# Side-chain replacements in a minibinder against ZNRF1

Target, from the avian E3 ubiquitin-protein ligase ZNRF1: MEMHFIMCLSKPRLSYNDDVLTKDAGECVICLEELLQGDTIARLPCLCIYHKSCIDSWFEVNRSCPEHPSD

Starting minibinder, 81 residues: SMSARERRRLRRAKRLLSIEKNAFKQEPGVSRNARLRADFVLARALQASSLARFMRRLRRIIRMLRRQGYHRAARRVAAIQ

The site on the target has a hydrophobic centre, formed by I30, L32, W58 and V61, bordered by glutamates that include E27, E33 and E67. The binder meets it with helices 2 and 3. All structures and effects described here come from computation, not experiment. Each design is built on the best one so far, called the working design, and is compared with it.

## The acidic edge and the target's W58 face

Were the binder to take on R60V, the predicted result would be a loss of binding. Binder R60, on helix 3, lies against target L32, hydrogen-bonds to its backbone and pairs with target E33. A valine side chain can make neither polar contact, which may be why the variant has no reliably modelled complex.

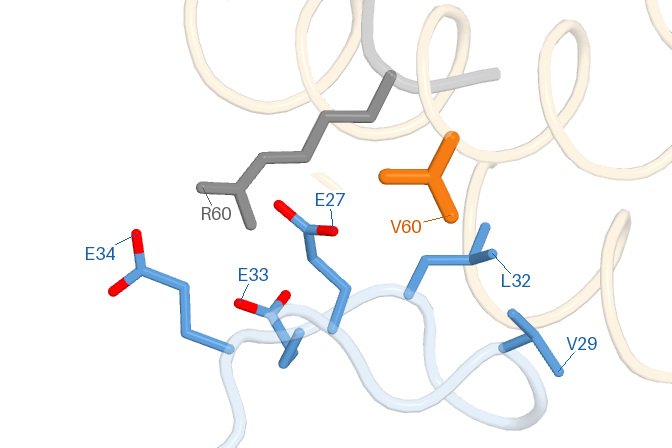
R60V is shown near target E27, L32 and E33, with the old side chain gray, the new one orange and target residues blue. In every panel, a dashed line is a polar contact in that particular model; only those that persist from model to model count as bonds in the text.

For the R32L+L36V variant, the predicted strength of binding shrinks sharply. On helix 2, binder R32 hydrogen-bonds to the backbone of target V61, and binder L36 rests on target W58 and N62. The replacements remove a donor and shorten a hydrophobic side chain. Either could matter, and the variant's placement is uncertain.

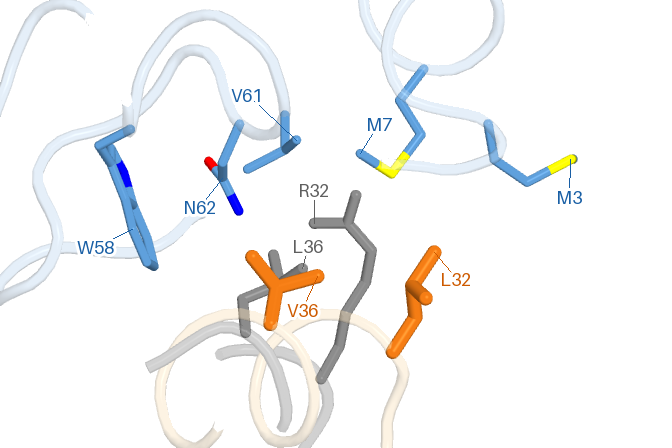
L36V and R32L are shown beside target W58, V61 and N62.

Set against the working design, R32N+R37F+R57W+I61L is predicted to be far inferior, with no dependable binding mode. Binder R37 and R57 form salt bridges with target E67 and E33, respectively, which aromatic rings cannot reproduce. Binder position 32 also loses reach, while I61 only grazes target L32 to begin with. Losing the arginines is a plausible cause, though no replacement is isolated.

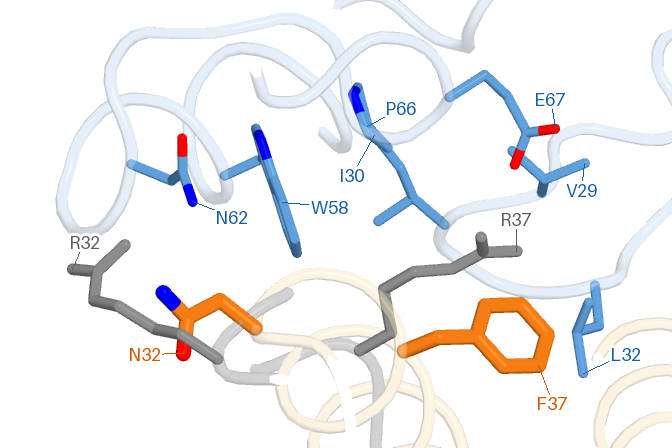
R37F and R32N, overlaid on the earlier design's pose, are shown near target W58, N62 and E67.

With F24L+L36I, the expected result is a large loss of binding. Binder F24, on helix 1, has no lasting contact with the target but may support the fold. Isoleucine changes the shape of the side chain facing target W58 and N62. Without a trustworthy structure, the contacts cannot say which matters. The starting sequence remains the working design.

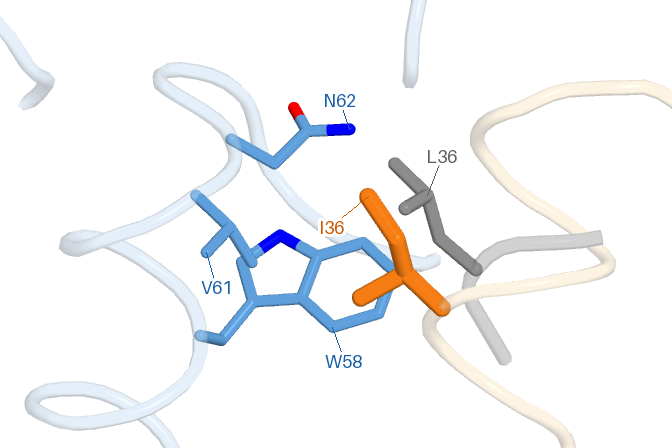
L36I is shown beside target W58, V61 and N62.

## The loops around target V29 and E67

For the R37W+M64H variant, the predicted strength of binding grows. Binder position 37 gives up its salt bridge with target E67, but the tryptophan still lies against target W58 and adds a hydrogen bond to the backbone of target V29. Binder position 64 leaves target L32 and, as histidine, touches and hydrogen-bonds to target E67. The pair thus seems complementary, with one residue taking up the partner the other releases.

Nearby, binder N33 trades its hydrogen bond to the backbone of target P66 for bonds to target S64 and the C65 backbone, and binder R57 settles against target L32. Both replacements are carried forward.

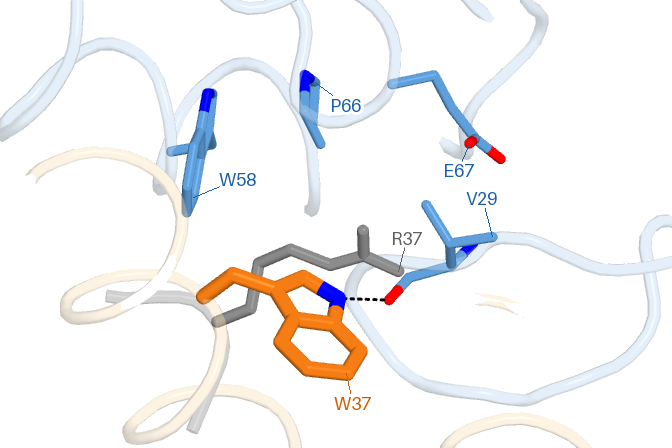
R37W is shown with target V29, W58, P66 and E67.

Compared with this new working design, P28K+R32K+H64Y+R76E is inferior in computed binding. Binder Y64 touches target V29, P66 and E67 and bonds to the P66 backbone, but lacks histidine's hydrogen bond to E67. Binder K32 loses the bond to target V61, and binder positions 28 and 76 stay off the interface. Binder N33 swaps target C65 for N62, and binder V41 gains contact with target I30. The added packing apparently fails to offset the losses.

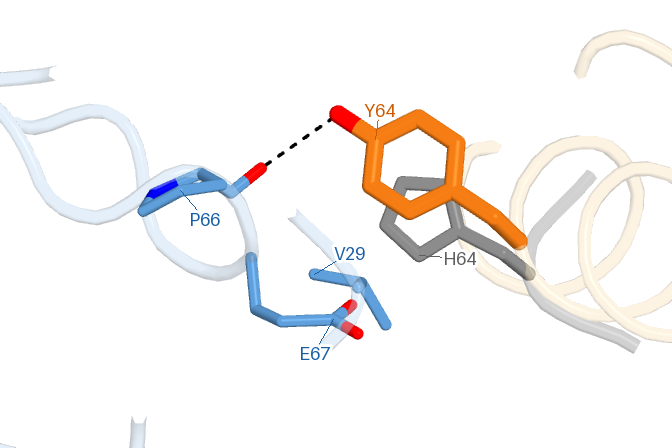
H64Y is shown with target V29, P66 and E67.

## The hydrophobic centre and its flanking charges

Were the binder to take on L46K+R57V+L65K+H71Y, predicted binding would fall steeply, leaving no well-defined complex. Valine removes the salt bridge from binder R57 to target E33. The other positions make no consistent target contact, although lysines in place of helical leucines could destabilize the binder itself.

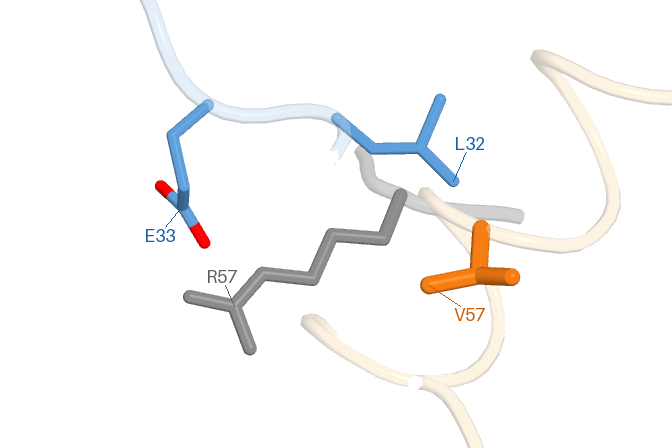
R57V is shown beside target L32 and E33.

For L36T+F40V+R44Y+H64R, modelled binding weakens greatly, and the binder cannot be placed with confidence. Binder F40 spans target I30, S57, W58 and V61, next to binder L36, so smaller residues at both positions probably leave this surface poorly covered. The design also forfeits the salt bridge from binder R44 to target E33 and replaces the histidine that engages target E67.

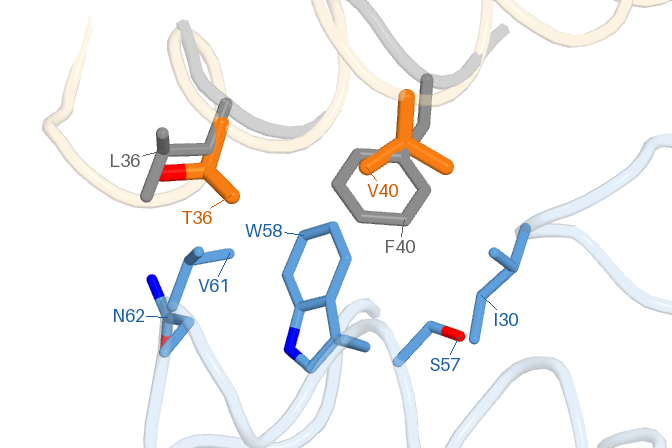
F40V and L36T are shown with target I30, S57, W58, V61 and N62.

Set against the working design, W37V+I61K is predicted to bind far less well, with no settled orientation. Valine has neither the broad ring that binder W37 lays on target W58 nor its donor for the target V29 backbone. Binder I61 now rests on target L32, where a lysine would plausibly bring charge into a nonpolar contact.

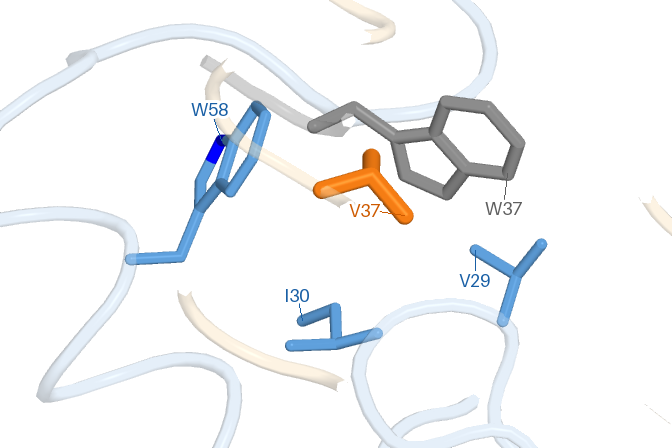
W37V is shown with target V29, I30 and W58.

Adopting F40L+R67E would bring a large predicted loss of binding. Leucine is hydrophobic but may not fill the space of the binder's F40 ring. Binder R67 pairs with target E67, so reversing its charge probably turns attraction into repulsion. No reliable structure emerges, and the two effects cannot be separated.

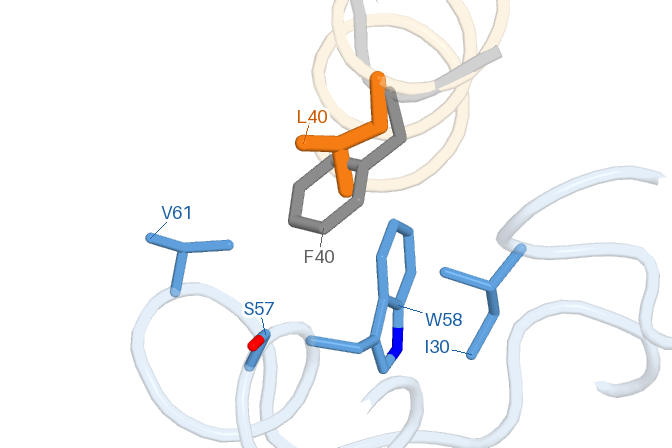
F40L, overlaid on the earlier design's pose, is shown with target I30, S57, W58 and V61.

For R32S+M55T+R60E+R63E, the expected strength of binding drops sharply, and the complex is ill-defined. In the working design, binder R60 pairs with target E34 and binder R63 with target E27, so the new glutamates would face like charges. Serine is also probably too short to keep the bond from binder R32 to target V61. Binder M55 has no regular target contact. The working design still carries only R37W+M64H.

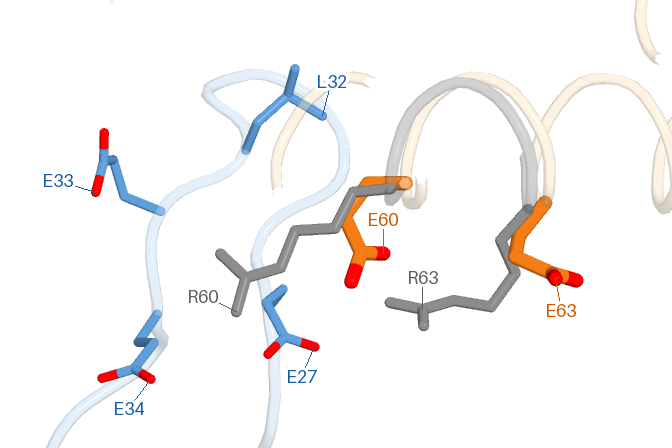
R60E and R63E are shown with target E27, L32, E33 and E34.

## The target's L32 strand and the rim around W58

The R57M variant is set against the working design, and its predicted binding is superior. Methionine keeps the contact with target L32, while the salt bridges from binder positions 57 and 56 to target E33 both disappear. A flexible nonpolar side chain may suit the leucine better, or may ease charge crowding on the arginine-rich helix 3. R57M is carried forward.

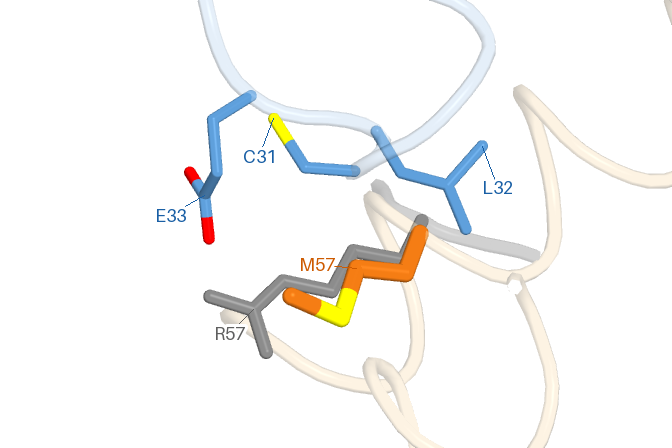
R57M is shown beside target C31, L32 and E33.

Were the binder to take on N33M+W37I+R56Y+H64N, the computed result would be a large loss of binding, with no credible docked arrangement. Methionine and isoleucine cannot supply the side-chain hydrogen bonds from binder N33 to target S64 and C65, or from binder W37 to target V29. Asparagine at binder position 64 may fall short of target E67. Binder R56 has no stable target contact to lose.

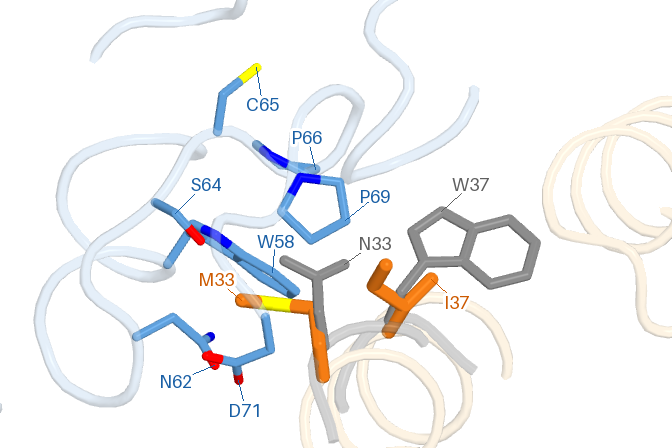
N33M and W37I are shown near target W58, S64, C65 and P69.

For D39T+M57R, the predicted strength of binding shrinks greatly. The restored arginine regains its salt bridge with target E33, yet binder R32 and H64 lose their hydrogen bonds and binder N33 leaves target W58. The reversal probably explains part of the loss. Binder position 39 has no steady target contact in either form, so any contribution from it is presumably indirect.

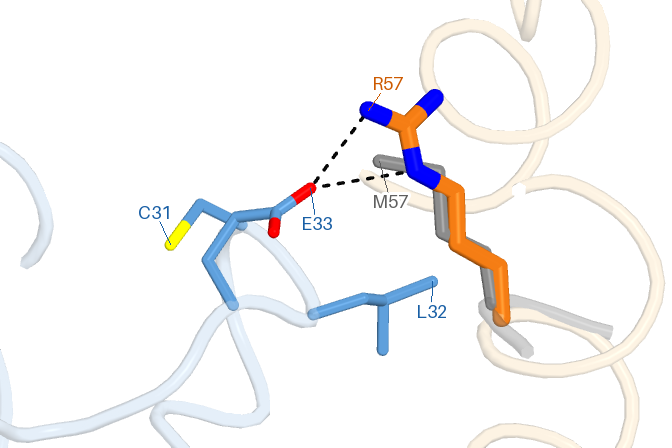
M57R is shown beside target C31, L32 and E33.

Against the working design, N33D+F40A+R60L+Q68L is far inferior in modelled binding, and its placement is unresolved. Alanine strips the central ring from binder position 40. The other replacements remove donors from binder N33, R60 and Q68, which bond to the backbone of target C65, L32 and E67, respectively. Any of these losses could contribute.

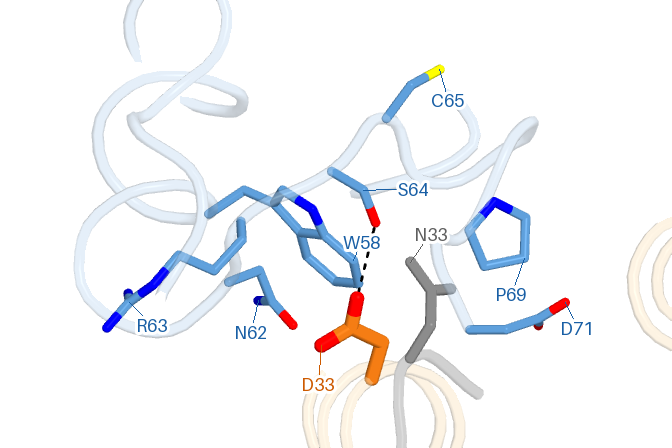
N33D is shown near target W58, S64, C65 and P69.

Were the binder to take on N22R+P28K+L36I+H71F, the predicted result would be an improvement in binding. Binder I36 keeps leucine's contacts with target W58 and N62 and adds target V61. The other replacements make no persistent contact, though extra positive charge could favor this acidic site, so the gain cannot be assigned to L36I alone. The earlier loss with F24L+L36I now looks more likely to reflect F24L or the different sequence background. All four replacements are kept.

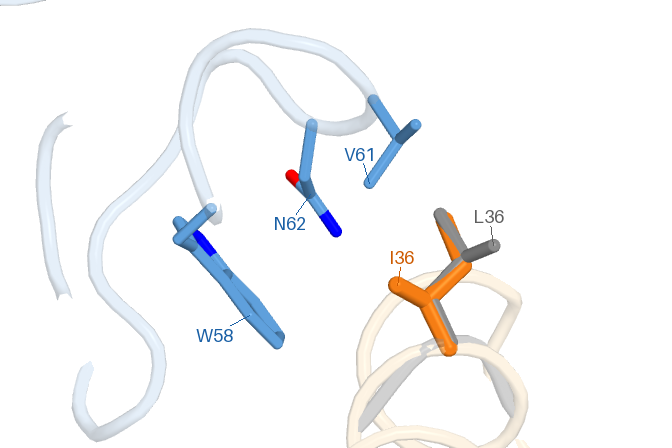
L36I is shown with target W58, V61 and N62.

## The assembled interface

The best design overall carries N22R+P28K+L36I+R37W+R57M+M64H+H71F. It has a confidently modelled interface and is predicted to bind far better than the starting sequence.

Final design: SMSARERRRLRRAKRLLSIEKRAFKQEKGVSRNARIWADFVLARALQASSLARFMRMLRRIIRHLRRQGYFRAARRVAAIQ

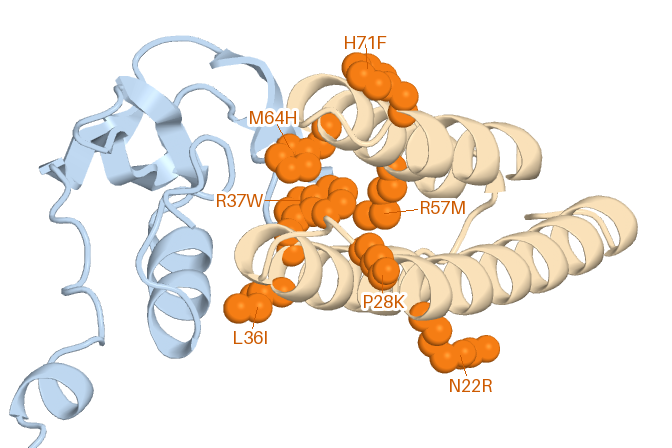
The final complex is shown with the target pale blue, the binder pale orange and side chains that differ from the start as orange spheres.

The predictions favor a binder that covers the target's W58 face with large hydrophobic side chains: phenylalanine at binder position 40, isoleucine or leucine at 36, and at 37 a tryptophan that also donates a hydrogen bond. Target L32 is best met by nonpolar residues, namely binder V41, M57 and I61. At position 57, methionine is preferred even to a salt-bridging arginine.

Around this centre, the favored design directs hydrogen bonds at the target's loops from binder R32, N33, H64 and Q68, and meets its glutamates with arginines at binder positions 44, 53, 60, 63 and 67. Among these residues, only R60 is tested alone. The predictions disfavor shrinking the aromatic residues, removing the donors or placing acids opposite the target's glutamates. They also suggest caution with hydrophobic residues that may hold the binder's fold together, although most of this evidence comes from combined replacements.